Reshaping a nanobody against a YbaB/EbfC family protein

A lone phenylalanine stood among the acidic and aliphatic side chains of a largely helical site on the target, a YbaB/EbfC family nucleoid-associated protein from Anaplasmataceae. The binder was a nanobody of 125 residues.

Target sequence: MPFDDQKFFDLQNAIKKKLGEFRAHQEPKSFDGQSLGGRVRVKIVLSNFLEYKVQEVRVDPSVLEGEAFMVEDLIKAAFDDAFRKSVEHNKGLISSLMSFHF

Starting nanobody: QVQLVESGGGVVQPGRSLRLSCAASGSISSFDSIGWYRQAPGKQRELVASIWIEIDYINYADSVKGRFTISRDNSKNTMYLQMNSLKPEDTAVYYCYAYKLGDPPDPRGKSPSYWGQGTQVTVSS

Here is the predicted structure of the unmutated complex.
């Protein structure tokens, strides 16, 4: 049983290492999105892997001179840009986790 | 000044299709946004579809999603609205519009800055 204990500790340490790498990727990460040449900008923050918060929305005053639907479209486009970047980030994390081997 | 002329309206039965055209007197690629409004009798004007040119972002009103498709042909300075599966509630005057950031409002007091005269679409038995 002593040599089985060594294999168990080696496996346990490998799992702990992978969990540590996973948790490090859960540190807050921001993603900037934009539309209309940067006249609409947003920042989202991803923390704890699954928690999103909107940190900032900025709209150039010139955009506010249009119809309400125009402002809405441009804000949606800016958020879509930010979320696209977060998806690319998360794909990298998932790929790293899937390379886990004993 | 840019002029927009709608065509393709008419009277059709429910379930049929129409294609609206909007010819512009200038390049449609020079605008920030182009698209279509409609206004039914006694109702407020509503957006039908919009394109934001630079970012190629298209949005539709929920009432027309999956049935209507906006498109454009830059070589002809023309935008289109393909309207499939038409319903009586689609009956309205359809206006194309163009919007350029910084341009003055349409003299008729409407926004966006450039509007056509409208084309009637009637969906009725």
């Amino acid at each position: 049983m002593p040599f089985d204990d060594q294999k168990f500790f080696d496996l346990q340490n490998a799992i702990k290492k992978k969990l540590g790498e996973f948790r490090a990727h859960q540190e807050p990460k921001s993603f900037d999105g934009q539309s209309l040449g940067g006249r609409v900008r947003v920042k989202i923050v991803l923390s704890n892997f699954l928690e999103y918060k909107v940190q900032e929305v900025r709209v150039d005053p010139s955009v506010l001179e249009g119809e309400a639907f125009m402002v809405e479209d441009l804000i949606k486009a800016a958020f879509d840009d930010a979320f696209r970047k977060s998806v690319e980030h998360n794909k990298g994390l998932i790929s790293s986790l899937m390379s886990f081997h004993f | 000044q840019v002029q927009l002329v709608e065509s393709g309206g008419g009277v059709v039965q429910p379930g049929r299709s129409l294609r609206l055209s909007c010819a512009a007197s200038g390049s449609i690629s020079s605008f920030d946004s182009i698209g279509w409004y409609r206004q039914a009798p006694g109702k407020q004007r509503e957006l039908v579809a919009s394109i934001w040119i630079e970012i190629d972002y298209i949005n539709y009103a929920d009432s027309v999603k999956g049935r209507f498709t906006i498109s454009r042909d830059n070589s002809k300075n023309t935008m289109y609205l393909q309207m499939n599966s038409l319903k009586p509630e689609d009956t309205a005057v359809y206006y194309c519009y163009a919007y350029k950031l910084g341009d003055p409002p349409d003299p008729r007091g409407k926004s966006p800055s450039y509007w056509g005269q409208g084309t009637q679409v009637t969906v009725s038995s």

Every structure and binding outcome described here was computed, and none was measured. Numbering runs sequentially along each chain rather than by an antibody scheme.

In the starting model, the nanobody's Tyr37, Leu47 and Tyr97 gathered around that phenylalanine, target Phe69. CDR2 formed hydrogen bonds to target Asp73, Lys76 and Asp80, CDR3 reached target Met70, Arg39 and Ser62, and framework Arg45 paired with target Glu67. Each variant was made from the incumbent, the best design up to that point, and compared with it.

Trp52→Asn changed a CDR2 residue that lay against target Met70, Asp73 and Leu74 and hydrogen-bonded to Asp73. Computationally, the variant bound less well than the incumbent. It could not be placed reliably on the target. Asparagine can donate a hydrogen bond, but probably could not replace the indole's broad nonpolar surface.

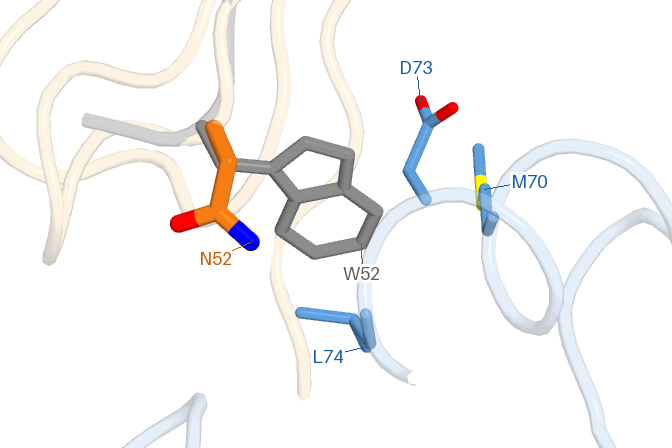
Trp52→Asn is overlaid on the earlier pose, with the old side chain gray, the new one orange, and target Met70, Asp73 and Leu74 blue. In every panel, a dashed line is a polar contact in that particular model; the discussion ignores those that don't recur across predictions.

Asn59→Phe/Tyr97→Leu/Ser111→Asp altered an amide bonded to target Asp73 and Lys76, a ring on target Phe69, and a serine against target Glu67. The prediction was for a poorer binder, with no dependable pose. Lost hydrogen bonds, lost aromatic contact or repulsion between Asp111 and target Glu67 could each have contributed.

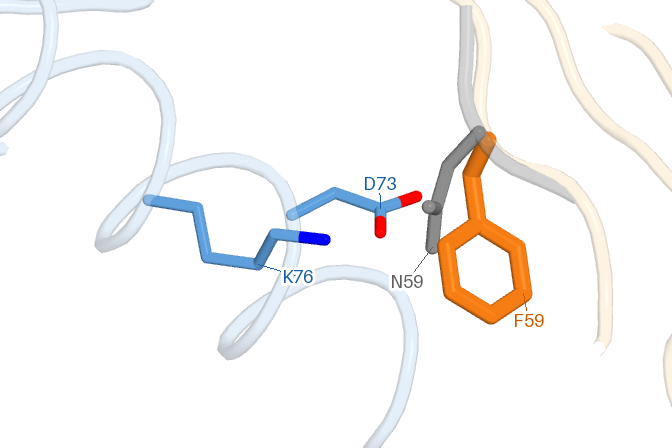
Asn59→Phe is superposed on the earlier pose beside target Asp73 and Lys76.

Asn59→Tyr/Tyr99→Met/Ser111→Leu changed the same asparagine and serine, along with a CDR3 tyrosine resting on target Met70. Modelled engagement of the target was reduced. The geometry of the complex was uncertain, and no single edit could be blamed.

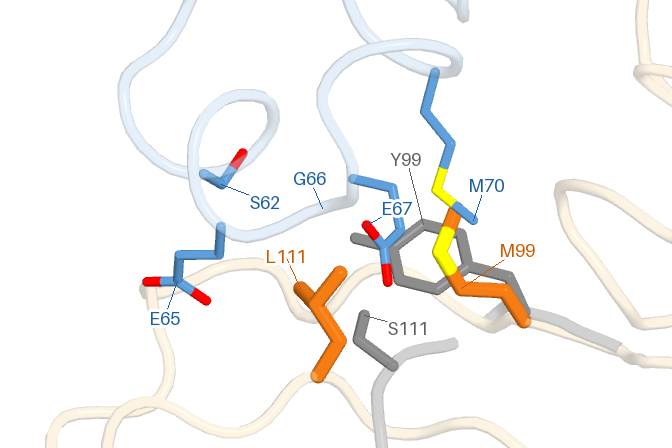
Ser111→Leu and Tyr99→Met are overlaid on the earlier pose near target Glu65, Glu67 and Met70.

Leu101→Ala shortened a CDR3 side chain that touched target Arg39 and Ser62. The predicted grip loosened, and no clear binding arrangement emerged. A methyl group was presumably too small to fill the space between the loop and the target.

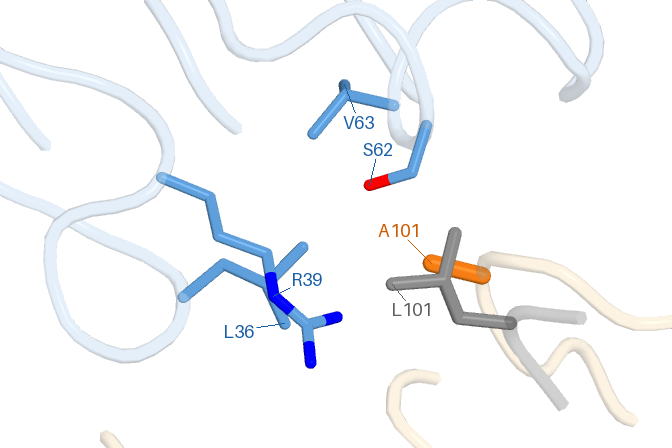
Leu101→Ala is shown with target Leu36, Arg39, Ser62 and Val63.

Ser50→Arg replaced a small CDR2 residue hydrogen-bonded to target Asp73. What followed for computed binding was impairment, with the pose left unresolved. Although arginine complements aspartate in charge, it may have been too long for a gap that serine could span.

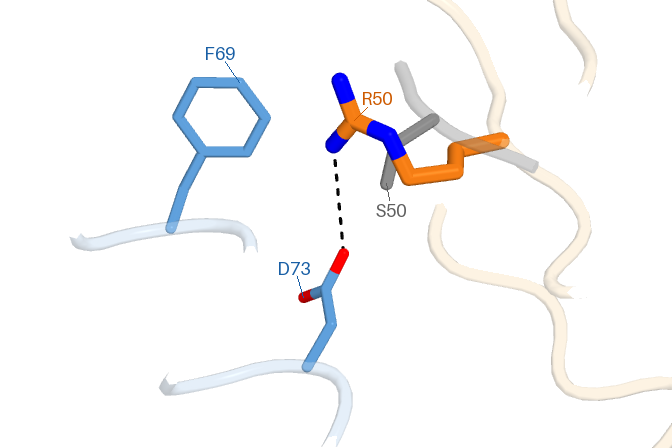
Ser50→Arg appears beside target Phe69 and Asp73.

Asp32→Tyr/Tyr57→Asn/Pro112→Thr involved all three CDRs. Tyr57 had lain along target Lys76 and Ala77 and bonded to Asp80, while Asp32 only grazed target Leu36, and Pro112 target Glu67 and Met70. Following these edits, the complex showed weaker predicted binding and had no trustworthy pose. Loss of the Tyr57 contacts was a plausible cause, but either of the other edits could also have mattered.

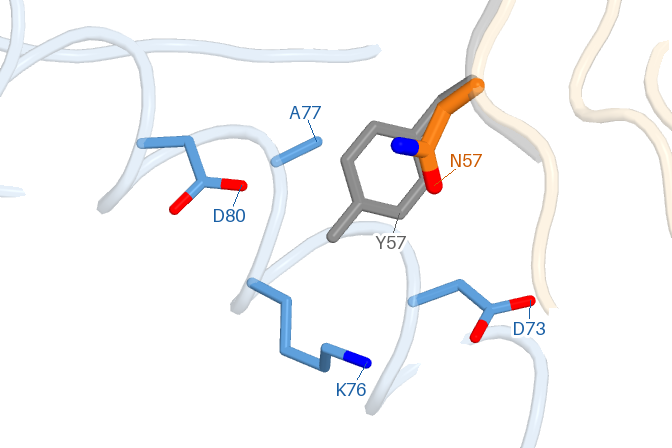
Tyr57→Asn is superposed on the earlier pose near target Lys76, Ala77 and Asp80.

Tyr99→Arg exchanged the ring on target Met70 for a long, charged side chain. Computationally, the variant bound comparably to the incumbent, and it was not adopted. Arg99 kept the Met70 contact and hydrogen-bonded to the backbone of target Glu65. Meanwhile, target Arg39 lost its contact with Leu101 and formed a salt bridge with Asp32. Arginine's aliphatic stem and polar tip apparently stood in for tyrosine's ring and hydroxyl.

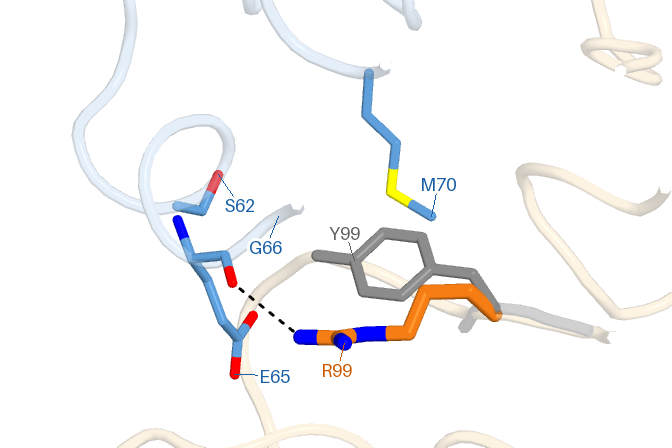
Tyr99→Arg is shown with target Ser62, Glu65, Gly66 and Met70.

Tyr97→Asn put a small amide in place of a CDR3 ring that met target Phe69. This was predicted to be a worse binder, and its position on the target was uncertain. The likely reason was that a short, polar group offers little to a phenyl ring.

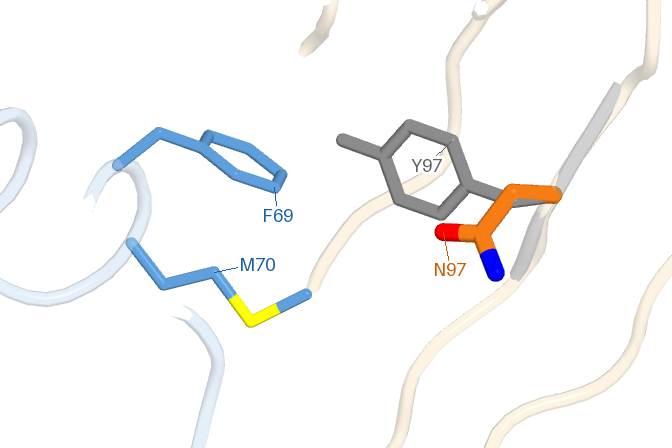
Tyr97→Asn is overlaid on the earlier pose beside target Phe69 and Met70.

Ser50→Tyr kept a hydroxyl at the position bonded to target Asp73, but mounted it on a ring. Predicted engagement fell, and no reliable pose was found. Since arginine had also fared poorly here, crowding was the simplest inference.

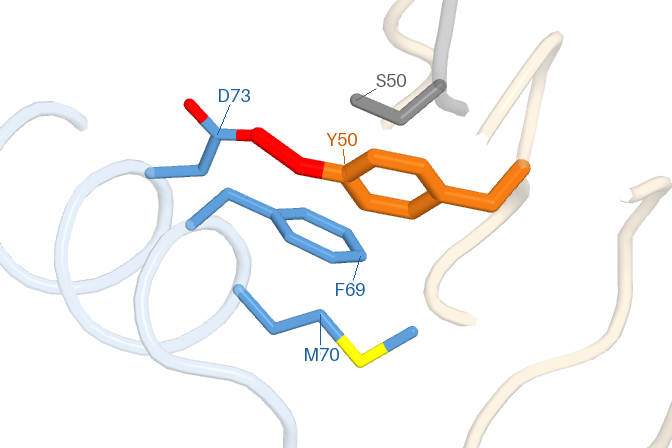
Ser50→Tyr appears with target Phe69, Met70 and Asp73.

Ile55→Met changed a CDR2 residue that merely brushed target Ser35, Leu36 and Ala77. The modelled grip tightened, and the variant became the incumbent. Met55 settled against target Ser35, perhaps because its flexible, unbranched chain reached a surface that isoleucine could not.

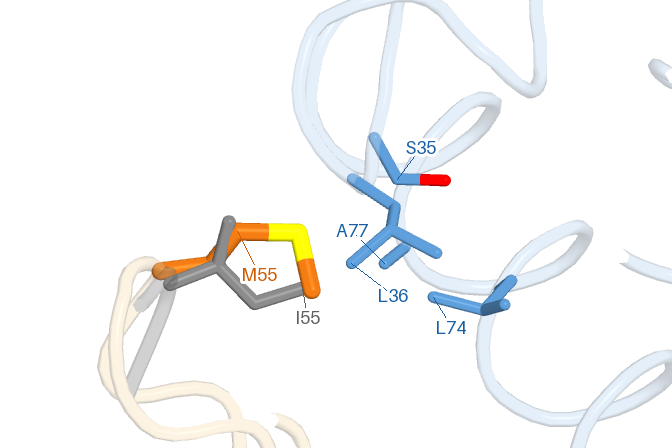
Ile55→Met is shown among target Ser35, Leu36, Leu74 and Ala77.

Leu101→Ile, made with Met55 in place, moved the branch point of the side chain touching target Arg39 and Ser62. The predicted result was essentially no net effect, so leucine stayed. Ile101 met target Ser62 and Val63, and Met55 gained contact with target Ala77. A hydrophobic residue of equal size seemed to serve where alanine had not.

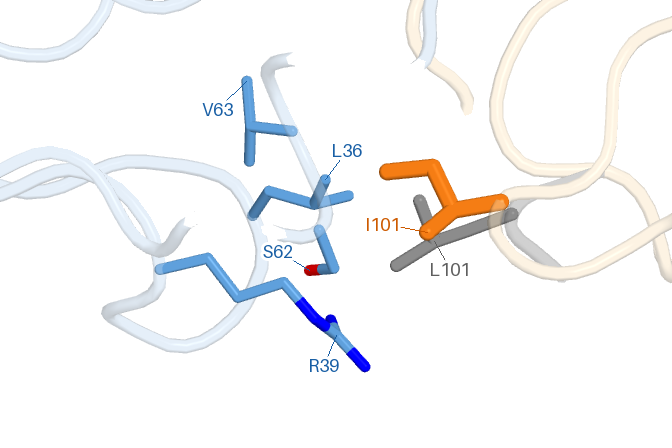
Leu101→Ile appears near target Leu36, Arg39, Ser62 and Val63.

Tyr99→Leu replaced a ring that, in this incumbent, rested on target Gly66 and Met70. Following the edit, the complex showed impaired binding in the prediction. Leu99 retained only Met70. Binder Leu101 left target Arg39 and Ser62 for Met70, while binder Asp103 formed a salt bridge with Arg39. Leucine may have lacked the reach and polar end shared by tyrosine and arginine.

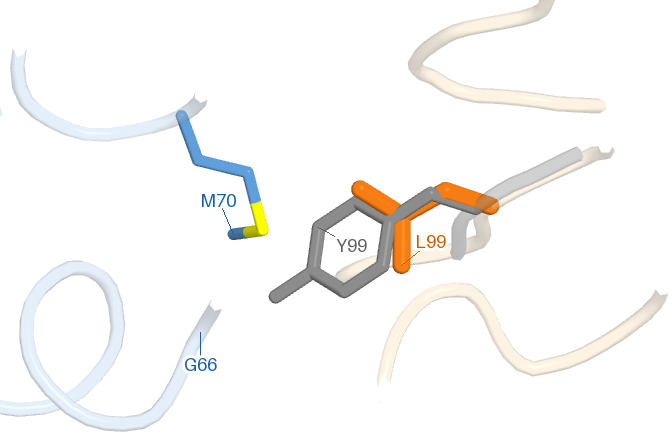
Tyr99→Leu is shown beside target Gly66 and Met70.

Gly102→Pro/Arg108→Ser/Ser111→Val lay wholly within CDR3. Neither Gly102 nor Arg108 had a persistent partner, and Ser111 now only skimmed target Glu65, Gly66, Glu67 and Met70. Computationally, the variant bound better than the incumbent, and all three edits were carried forward. The backbones of Pro102 and Leu101 hydrogen-bonded to target Arg39, Val111 leaned on target Glu65, and Ser108 made no lasting contact.

Elsewhere, the Leu101 side chain traded target Arg39 for Met70, and target Glu67 gained contact with Tyr99 while losing its bonds to framework Tyr37 and Arg45. Proline may have stiffened the loop while valine added packing surface, but their contributions and that of Ser108 could not be separated.

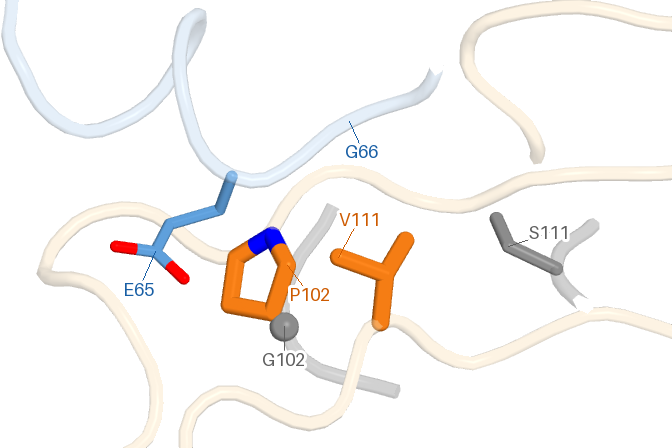
Ser111→Val and Gly102→Pro are shown with target Glu65 and Gly66, the old binder overlaid on the new pose.

Pro104→Phe introduced an aromatic ring at a CDR3 position with no sustained target contact. The variant was predicted to be a weaker binder. Phe104 only grazed target Ser62 and Glu65. Pro105 reached target Pro61 and the Asp106 backbone bonded to target Glu65, but Leu101 lost its hold on target Arg39 and Met70, and Tyr99 its packing on target Glu67. The proline had possibly helped to shape the loop for its neighbors.

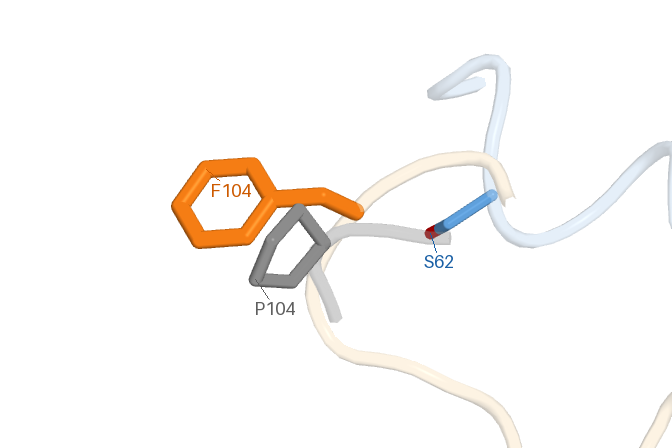
Pro104→Phe appears near target Ser62.

Tyr99→Trp enlarged a residue that now hydrogen-bonded to target Glu67 and lay against both Glu67 and Met70. Computed engagement was greatly reduced. Trp99 touched target Gly66 and Met70. Over in CDR2, Glu54 lost its contacts with target Leu36 and Gly37, and Asn59 no longer pressed on target Asp73. The bulkier ring, lacking the hydroxyl, may have disturbed the seating of both loops.

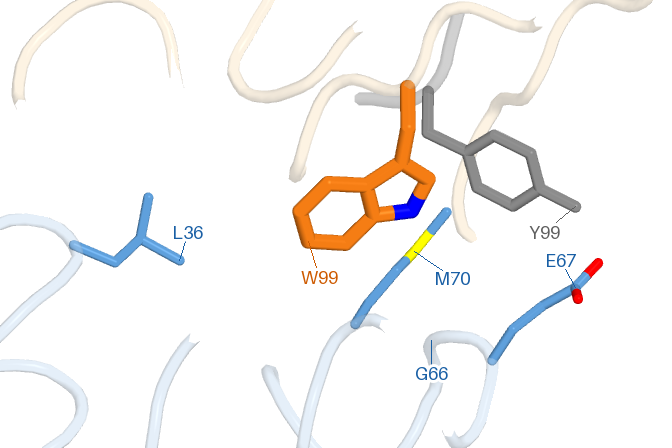
Tyr99→Trp is shown with target Leu36, Gly66, Glu67 and Met70.

Leu101→Tyr enlarged a residue that touched target Met70 and bonded through its backbone to target Arg39. The predicted grip tightened, and this variant became the incumbent. Tyr101 nestled among target Leu36, Val63, Gly66, Met70 and Leu74 and hydrogen-bonded to the Val63 backbone. Its ring probably filled this nonpolar patch more completely than the smaller side chains had.

The pose also shifted. Binder Ser33 gained a hydrogen bond to target Asp73 as Ser50 lost one, and Leu47 left target Phe69. Trp52 moved from target Met70 to Lys76 and added a bond to the Asp73 backbone.

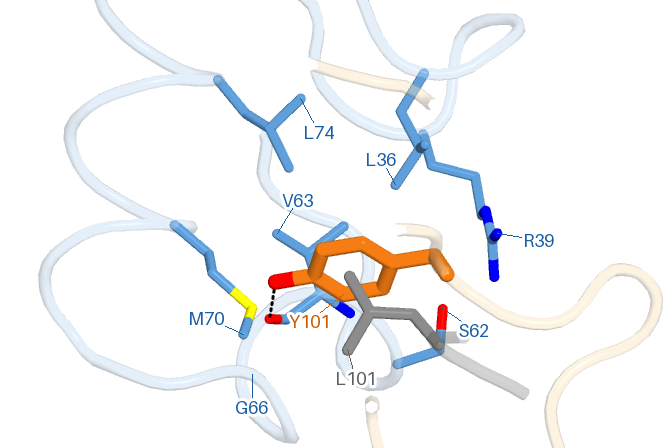
Leu101→Tyr appears among target Leu36, Val63, Gly66, Met70 and Leu74.

Asn59→Gly removed a side chain that by now made only glancing contact with target Lys76. What followed was a large impairment of predicted binding. Gly59 had no steady partner, and the pose shifted again: Leu47, Ser50 and Trp52 regained their earlier contacts, while the new ones of Ser33 and Trp52 disappeared. The slight contact of Asn59 did not explain so large an effect, although glycine may have made CDR2 too flexible.

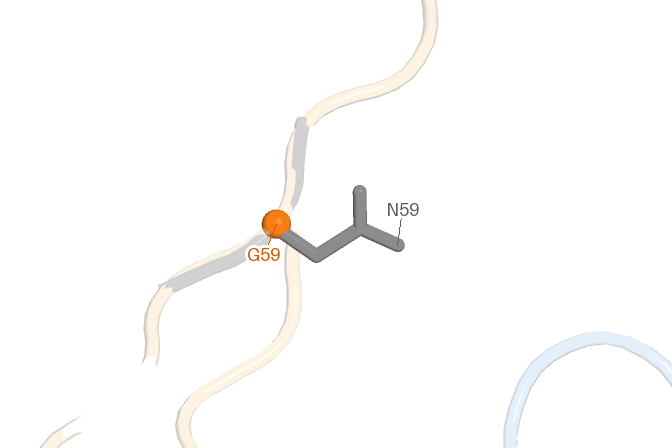
Asn59→Gly is shown with the old binder overlaid on the new pose and no target residue near enough to draw.

Asp32→Asn neutralized a CDR1 residue that rested on target Leu36. Following the edit, the complex showed much weaker computed binding. Asn32 still rested on Leu36, so the contacts offered no explanation.

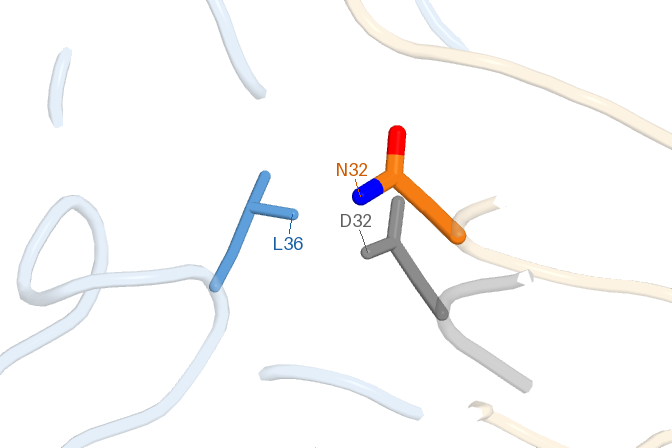
Asp32→Asn appears beside target Leu36.

The best design overall carried Ile55→Met/Leu101→Tyr/Gly102→Pro/Arg108→Ser/Ser111→Val. It was predicted to bind far better than the starting nanobody, and its interface was modelled with confidence.

Final nanobody: QVQLVESGGGVVQPGRSLRLSCAASGSISSFDSIGWYRQAPGKQRELVASIWIEMDYINYADSVKGRFTISRDNSKNTMYLQMNSLKPEDTAVYYCYAYKYPDPPDPSGKVPSYWGQGTQVTVSS

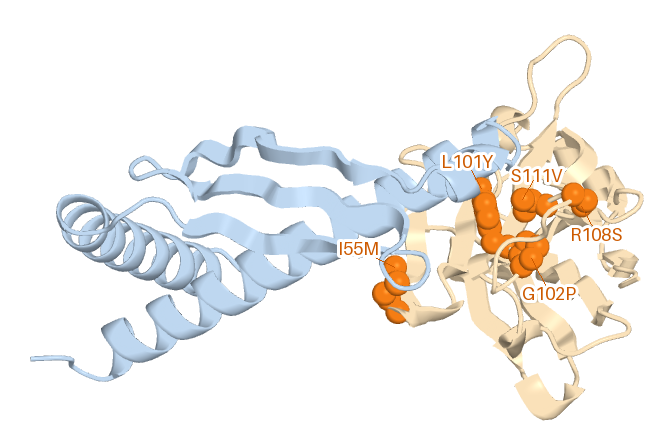
The whole final complex is shown with the target pale blue, the binder pale orange, and the side chains that differ from the start as orange spheres.

For this target, the predictions favored aromatic side chains that combined packing with hydrogen bonding. Binder Tyr37, Tyr97, Tyr99 and Trp115 surrounded target Phe69, while Ser33, Trp52 and Tyr99 bonded to target Asp73. Tyrosine was the best residue tried at binder position 101, where it covered the nonpolar patch around target Leu36, Val63, Met70 and Leu74. Position 99 appeared to need reach and a polar tip, as tyrosine or arginine supplied. Around this core, flexible Met55 ended up on target Ala77, Glu54 bonded to target Gln34 and the nearby backbone, and Tyr57 met target Asp81 and Arg84. Pro102, Ser108 and Val111 were favored as a set.

The predictions argued against shrinking binder Trp52, Tyr97 or residue 101, placing bulk at Ser50, and putting leucine or tryptophan at position 99. They also favored keeping Asp32, Asn59 and Pro104, whose sparse contacts with the target gave little warning of the cost of replacing them.